# Interface mutations in a minibinder against a prevent-host-death protein

Target, the prevent-host-death protein of Streptomyces acidiscabies (possibly a single domain of it): MSAVRFENHTGARTHLKELLDATDEGRVATVRQGNGRAAVVDVEQLRQHLSSAYPSKAEVVAEAGGWSVFVPGLPITADGPTFDEAVNEMVDALREYADDWQERLRLAPNHQAHWGLIQLIALSDDRQLTDWLVGAAQ

Starting minibinder, 77 residues: MSEEEKKKVEEIVEIILKYAGEGDVDKIIDIIKERYDLSDKQLKYLRRAVKFIIRHGSEEMLRDLKFIVEYIIEFGN

A model of the two together, with the target as the first chain:
Amino acid sequence: MSAVRFENHTGARTHLKELLDATDEGRVATVRQGNGRAAVVDVEQLRQHLSSAYPSKAEVVAEAGGWSVFVPGLPITADGPTFDEAVNEMVDALREYADDWQERLRLAPNHQAHWGLIQLIALSDDRQLTDWLVGAAQ
Amino acid sequence: MSEEEKKKVEEIVEIILKYAGEGDVDKIIDIIKERYDLSDKQLKYLRRAVKFIIRHGSEEMLRDLKFIVEYIIEFGN
């Protein structure tokens, strides 16, 4: 499968429908951007790839009086009185972390490797993030 | 992270570990608040971490406690 290439911003803008049609067909479109290129890809295909590449390995632990959630490698935790509430708190914590990453952490040495995870969070709705957490934690 | 911030992180970790067995989240937070000027967001993150350590103390979480506190100090709002 070959990428559809646009040589400049004007070409991509003029042919936006062709660009989007290519991605709908499962192809990658590229747009020249100075000395580099930007890619346009189907959101769900990218999200599924990122989900496979970055399994959560979440630990969801039952306890007296509630549940706790921890994702190894991330500096965040969550808890709640029910399983669903604890997982929902972790979804909120993941979105807070992604926002912090975009605003200030992406250049910090101990956070630089998280780009793929941040895109996964950004591309996922709450149900998809819940599934990502629960599928690993069992 | 400055040397001053590294010492702050180490002390906060020590406070959490010292008092976690007592199970009193508010006490731990109060001790830390008296020693450091933390924002509301930093305190929110810190309370969440302390609650988790008290309830579970999972081996994975104990290994990551320093990383969690570093995140709170360096990049909490």
């Amino acid at each position: 499968m070959s990428a559809v290439r646009f040589e400049n911003h004007t070409g991509a803008r003029t042919h936006l429908k062709e660009l989007l049609d290519a991605t709908d067909e499962g192809r990658v479109a590229t747009v020249r951007q100075g000395n580099g290129r930007a890619a346009v890809v189907d959101v769900e295909q990218l999200r599924q790839h990122l989900s496979s590449a970055y399994p959560s390995k979440a630990e969801v632990v039952a306890e007296a009086g509630g549940w706790s959630v921890f994702v190894p490698g991330l500096p965040i935790t969550a808890d709640g009185p029910t399983f669903d509430e604890a997982v929902n708190e972790m979804v909120d914590a993941l979105r807070e972390y992604a926002d912090d990453w975009q605003e200030r952490l992406r250049l910090a040495p101990n956070h630089q490797a998280h780009w793929g995870l941040i895109q996964l969070i950004a591309l996922s709705d709450d149900r998809q993030l819940t599934d990502w957490l629960v599928g690993a934690a069992q | 992270m400055s040397e001053e911030e590294k010492k702050k992180v180490e002390e906060i970790v020590e406070i959490i570990l010292k008092y976690a067995g007592e199970g009193d989240v508010d006490k731990i937070i109060d001790i830390i608040k008296e020693r450091y000027d933390l924002s509301d967001k930093q305190l929110k993150y810190l309370r969440r971490a302390v609650k988790f350590i008290i309830r579970h103390g999972s081996e994975e979480m104990l290994r990551d406690l320093k990383f969690i506190v570093e995140y709170i100090i360096e990049f909490g709002n």

All structures and outcomes described here come from computational prediction and assessment of the interface, and none is measured.

The binder meets the target with its third and fourth helices. Helix 3 lies across target strands that carry S68, F70 and T77, bordered by the acidic E59, E63 and D79. Helix 4 follows the target loop from P72 to P75 and extends toward target Y97, D100, L105 and H111.

## The strand surface and the neighbouring loop

The first variant applies R48->D/F52->A/E60->A to the starting design, and predicted affinity increases. Binder A60 keeps the contact with target P72 while removing a negative charge close to target E59. A52 gives up most of the phenylalanine's packing against target S68, F70 and T77. D48 loses the arginine's salt bridge to target E89 and sits beside the like-charged target D79. Meanwhile, binder A49 gains a backbone hydrogen bond to target T77.

Less repulsion at position 60 or less bulk under helix 3 may outweigh the losses, but the contributions cannot be separated. All three mutations are carried forward.

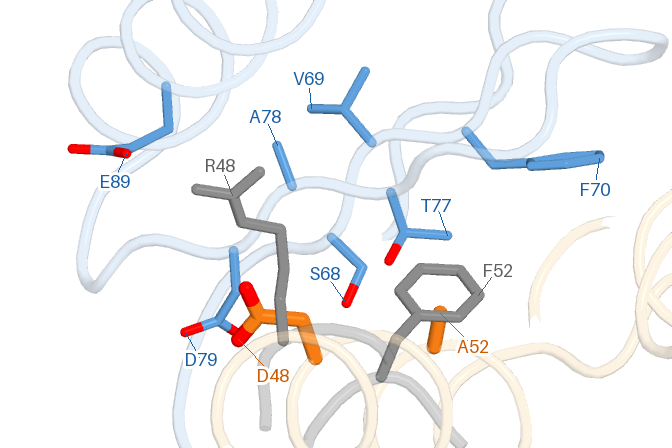
R48->D and F52->A near target S68, F70, T77, D79 and E89, with old side chains in gray, new ones in orange and target residues in blue. These views use one predicted model apiece and draw its polar contacts as dashes; the text goes by what most predictions agree on, which may be fewer bonds.

F67->V is predicted to impair binding severely. The phenylalanine on helix 4 rests between target G73, L74 and P75 on one side and N110, H111 and H114 on the other. Valine only grazes P75. Although still hydrophobic, it is probably too short to span this site, and F67 stays.

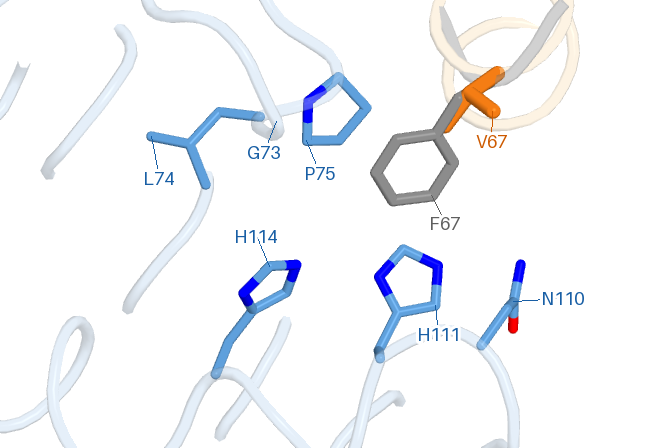
F67->V among target G73, L74, P75, N110, H111 and H114.

With D48->Y/R55->L/A60->W, predicted affinity decreases sharply. Binder R55 hydrogen-bonds to target S68 and the backbone of G65 and W67, and forms a salt bridge with target D79. Leucine can make none of these bonds and touches only target E63. Both aromatic residues add contacts, including hydrogen bonds from Y48 to target E89 and from W60 to target E59. Losing the arginine's network is a plausible cost, though the added bulk may also contribute. The variant is discarded.

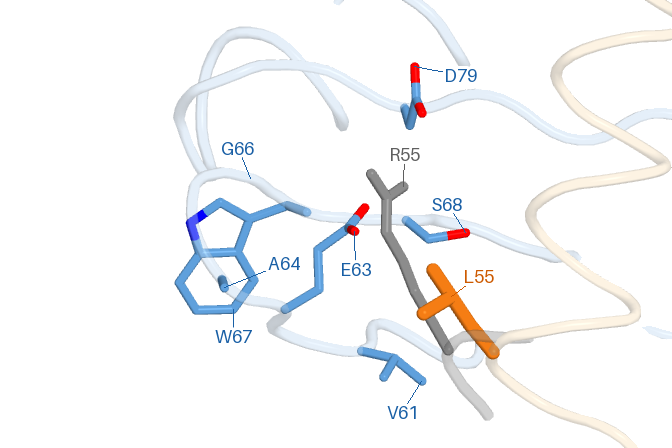
R55->L beside target E63, G66, W67, S68 and D79.

The pair K41->L/A52->L is predicted to be harmful. Binder position 41 trades a salt bridge with target E96 for packing against target D100, R104 and L105, while L52 presses on target T77, which alanine only brushes. The binder shifts, losing the hydrogen bonds from its Y45 to target E96 and from its A49 to target T77. Either mutation could drive the movement, and neither is kept.

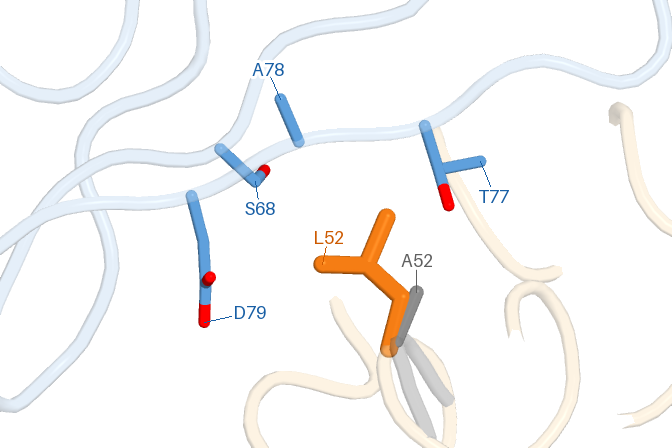
A52->L near target S68, T77, A78 and D79, with the old binder laid onto the new pose.

## Along helix 4 and the strand edge

A60->T/F75->D leaves predicted affinity about unchanged. Threonine touches target P72 as alanine does. Binder F75 has only marginal contact with target E96, D100 and R104, so there is little packing to lose. The aspartate forms a salt bridge with R104 but also approaches both acids, and these effects may cancel. The best design so far keeps A60 and F75.

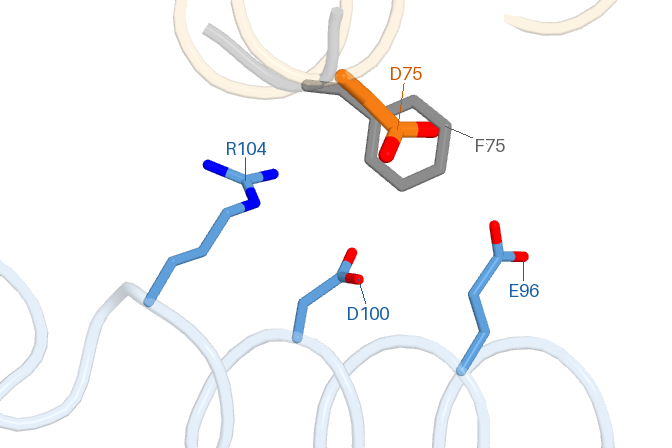
F75->D beside target E96, D100 and R104.

For D64->L, the result is a large decrease in predicted affinity. Binder D64 lies against target F70 and hydrogen-bonds to the backbone of target G73. The leucine variant cannot be placed reliably on the target, so its contacts are unknown. A leucine side chain cannot accept a hydrogen bond, which suggests that the aspartate helps to fix helix 4 against the loop. D64 is retained.

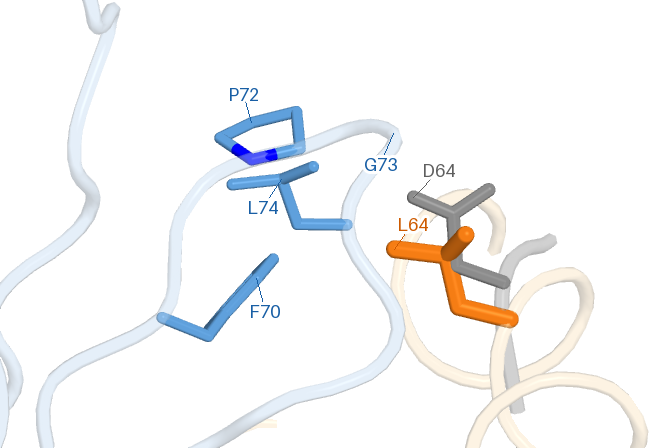
D64->L near target F70, P72, G73 and L74.

D48->S is predicted to improve binding. The aspartate places its negative charge next to target D79, whereas serine hydrogen-bonds to target D79, T77 and the backbone of A78. A small, neutral hydroxyl group thus appears to turn a repulsion into a close polar fit at the strand edge. The gain comes even though binder R55 loses its salt bridge to D79. S48 becomes part of the best design so far.

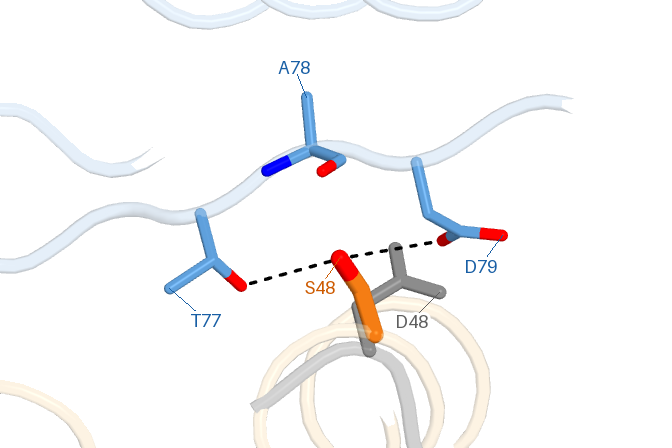
D48->S beside target T77, A78 and D79.

The mutation F75->Y is predicted to be harmless, with no clear gain. Tyrosine settles against target R104, where phenylalanine only skims D100 and R104. Elsewhere, binder H56 loses its contact with target E59. The added packing at the rim of the site brings no evident net benefit, and F75 stays.

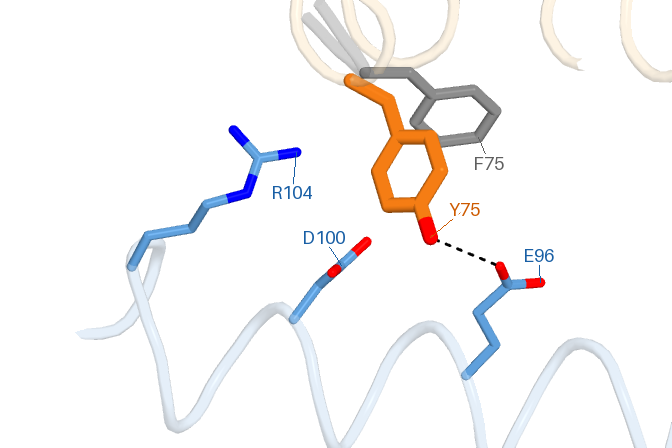
F75->Y near target E96, D100 and R104.

Predicted affinity falls steeply with Y71->K. The tyrosine ring lies against target P75, I76, Y97 and L105, and its hydroxyl bonds to target D100. Lysine instead contacts target W101 and H111, and the whole binder moves. Binder K41 and K44 gain salt bridges, but Y45 and S48 lose hydrogen bonds. A flexible, charged chain seems a poor substitute for the ring on this largely nonpolar patch, and the disturbance reaches the other helix. Y71 is kept.

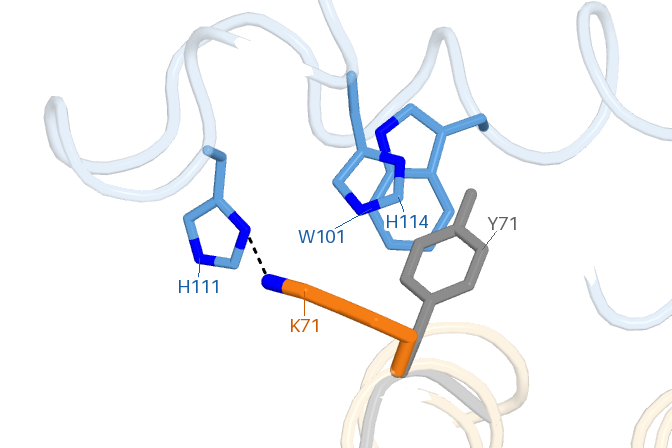
Y71->K with target W101, H111 and H114, the old binder laid onto the new pose.

## The acidic border and the central contacts

The variant S48->R/F67->Y is predicted to be strongly harmful. Arginine reaches target E89 and E96 for salt bridges but abandons the serine's hydrogen bonds at the strand edge, and the backbone bond from binder A49 to target T77 also disappears. Y67 keeps much of the phenylalanine's packing and adds hydrogen bonds to target H114 and the backbone of N110. The contacts point to position 48 as the likelier cause, although this variant alone cannot establish that. The pair is not carried forward.

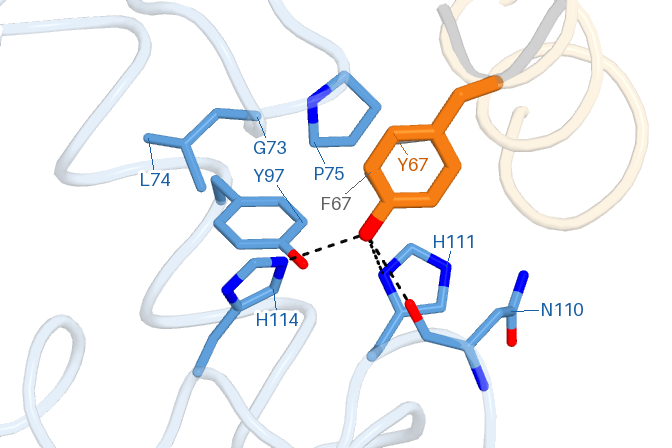
F67->Y among target G73, L74, P75, N110, H111 and H114.

A60->R makes little difference to predicted affinity. Arginine preserves the contact with target P72 and adds a salt bridge to target E59, while binder M61 loses contact with target T77. Salt bridges at the margin of an interface often yield little because water competes for both charges, which may apply here. A60 remains.

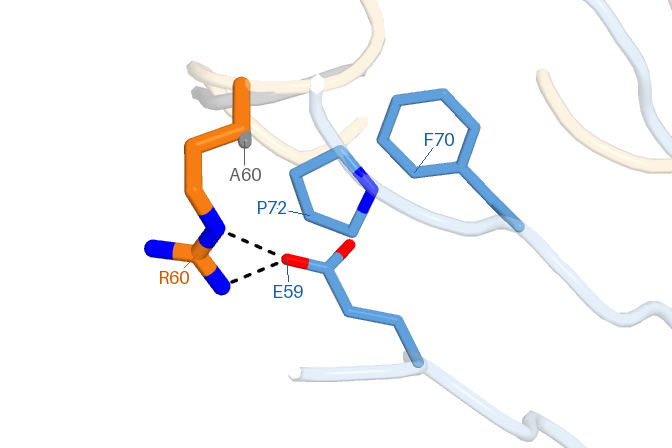
A60->R near target E59, F70 and P72.

Combining A52->L/A60->H decreases predicted affinity. Leucine contacts target S68 and F70 in place of the alanine's T77, and histidine gives up target P72 without finding a stable partner. Binder H56 and S58 also lose contacts with target E59. Both variants containing L52 fare worse, which is consistent with limited room under helix 3, but each carries a second mutation. The two alanines stay.

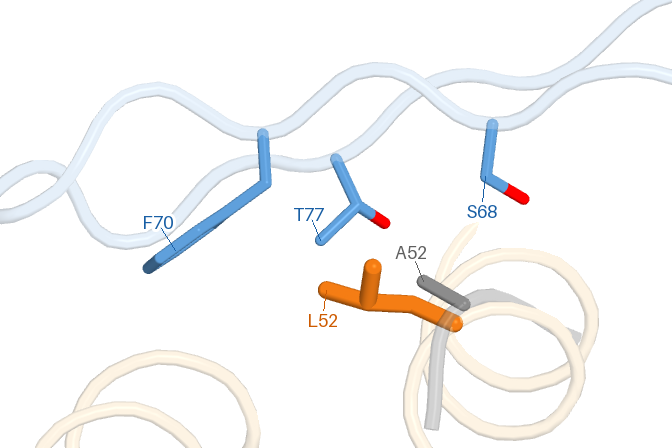
A52->L beside target S68, F70 and T77.

Y45->F/I68->P is predicted to impair binding greatly. Removing the hydroxyl of binder Y45 eliminates its hydrogen bond to target E96. Proline at 68 retains the isoleucine's contact with target P75 but loses target F70, and, lacking a backbone amide hydrogen, it probably distorts helix 4. In keeping with this, binder A60, M61 and D64 lose contacts, while binder E70 and E74 gain hydrogen bonds further along. The cost cannot be divided between the mutations, and both are dropped.

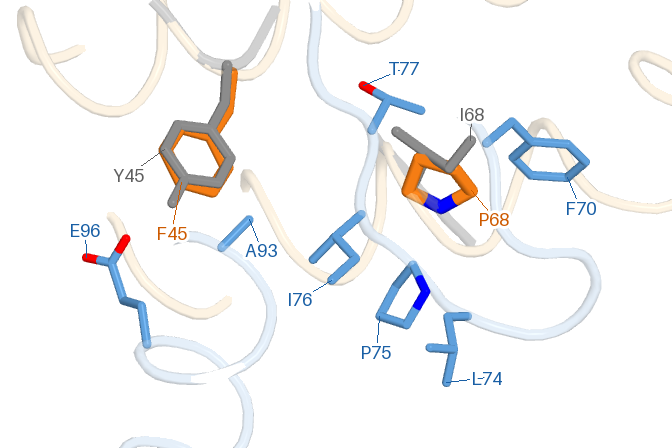
I68->P and Y45->F with target F70, P75, T77 and E96.

With S48->Y, predicted affinity decreases. Tyrosine spreads over target T77, A78, D79 and E89 and hydrogen-bonds to E89, but the serine's bonds to the first three are gone. Because this mutation stands alone, it suggests that close hydrogen bonds at the strand edge are worth more than broader packing. S48 is retained.

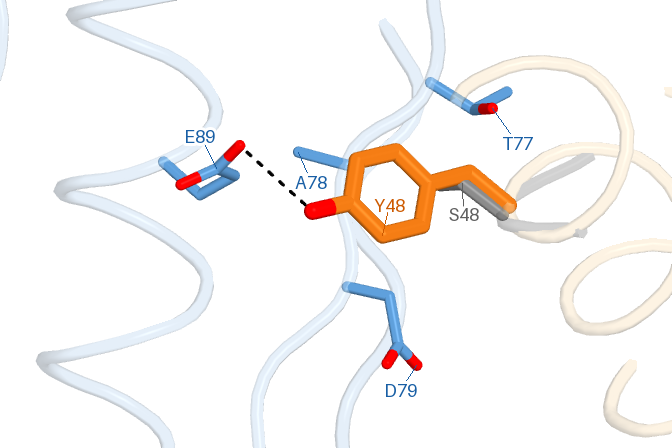
S48->Y beside target T77, A78, D79 and E89.

## The histidine pocket and the rim

H56->I/F67->Y is predicted to be helpful. Isoleucine gives up the histidine's hydrogen bond to target E59, still touches E59 and V61, and adds target S68. Its nonpolar side chain plausibly suits V61, and the neighbouring binder R55 gains packing against target W67 and S68. Y67 occupies the same pocket as phenylalanine while hydrogen-bonding to target H111, H114 and the backbone of N110.

Neither mutation is isolated, so the gain belongs to the pair, and both are carried forward. The result also supports the inference that R48 is the liability in S48->R/F67->Y.

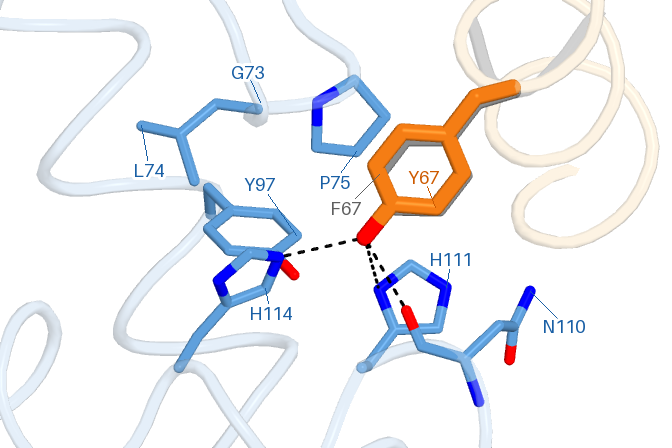
F67->Y with target G73, L74, P75, Y97, N110, H111 and H114.

The triple mutation K51->Q/A60->K/Y67->L lowers predicted affinity. Glutamine still touches target D79 but cannot form the lysine's salt bridge, and K60 contacts target P72 as alanine does. Leucine at 67 loses the tyrosine's hydrogen bonds and makes only glancing contact with target P75. The resemblance to F67->V implicates the missing ring, though the lost salt bridge may add to the cost. The best design so far is unchanged.

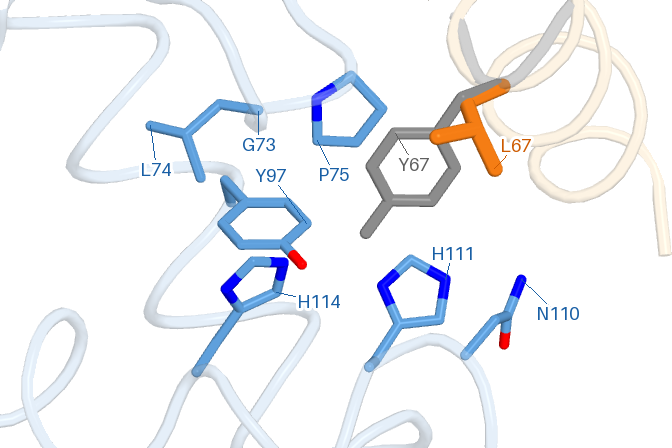
Y67->L among target G73, L74, P75, N110, H111 and H114.

F75->Y, now alongside I56 and Y67, is predicted to be neutral. Tyrosine again rests on target R104, replacing faint contacts with target D100 and R104. The same outcome in two backgrounds suggests that the extra hydroxyl matters little here, and it is not adopted.

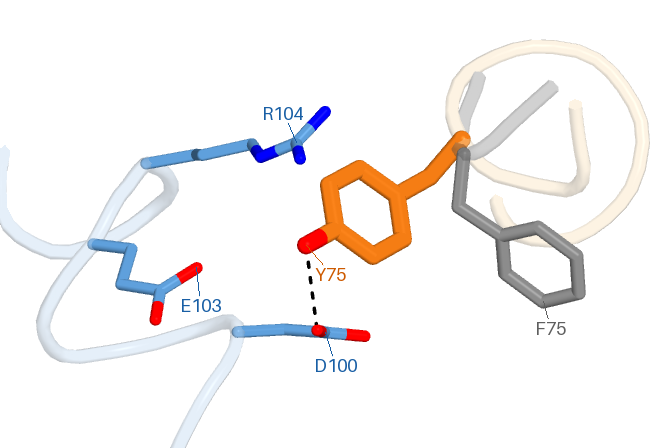
F75->Y near target D100, E103 and R104.

## The complete interface

The best design overall carries R48->S/F52->A/H56->I/E60->A/F67->Y. Its predicted binding is far better than that of the starting design, and its interface is modelled with confidence.

Final sequence: MSEEEKKKVEEIVEIILKYAGEGDVDKIIDIIKERYDLSDKQLKYLRSAVKAIIRIGSEAMLRDLKYIVEYIIEFGN

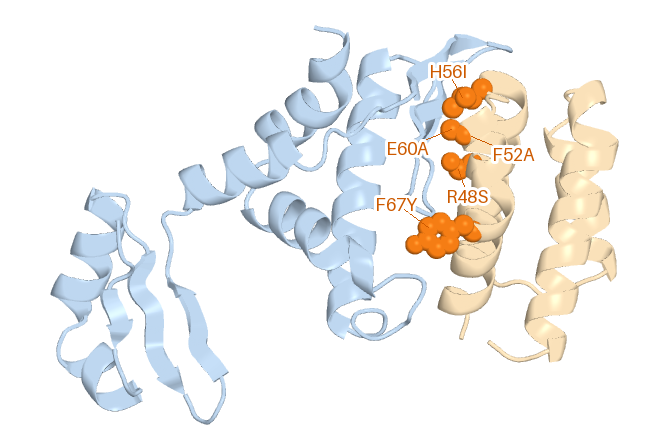
The whole final complex, with the target in pale blue, the binder in pale orange and side chains that differ from the start as orange spheres.

On helix 4, the predictions favor two aromatic anchors and a polar one. Binder position 67 needs a ring between the target's G73–P75 loop and its H111 and H114, where tyrosine adds hydrogen bonds and valine or leucine makes little contact. Binder Y71 covers the patch around target P75, Y97 and L105 while bonding to D100, and binder D64 holds the backbone of target G73. Lysine at 71 and leucine at 64 are each predicted to be very costly.

On helix 3, the predictions favor a small hydrogen-bonding residue at position 48, with serine ahead of aspartate, tyrosine and probably arginine. Evidence from combined mutations is less certain, but it supports a small residue at 52, isoleucine at 56, and retention of the polar contacts of binder Y45, K51 and R55. It also argues against proline at position 68 of helix 4.

Binder positions 60 and 75 tolerate several substitutions, but added salt bridges there bring no predicted gain. Overall, the predictions favor keeping binder acids away from target E59 and D79, limiting bulk at positions 48 and 52, and preserving the rings and hydrogen bonds that seat the two helices.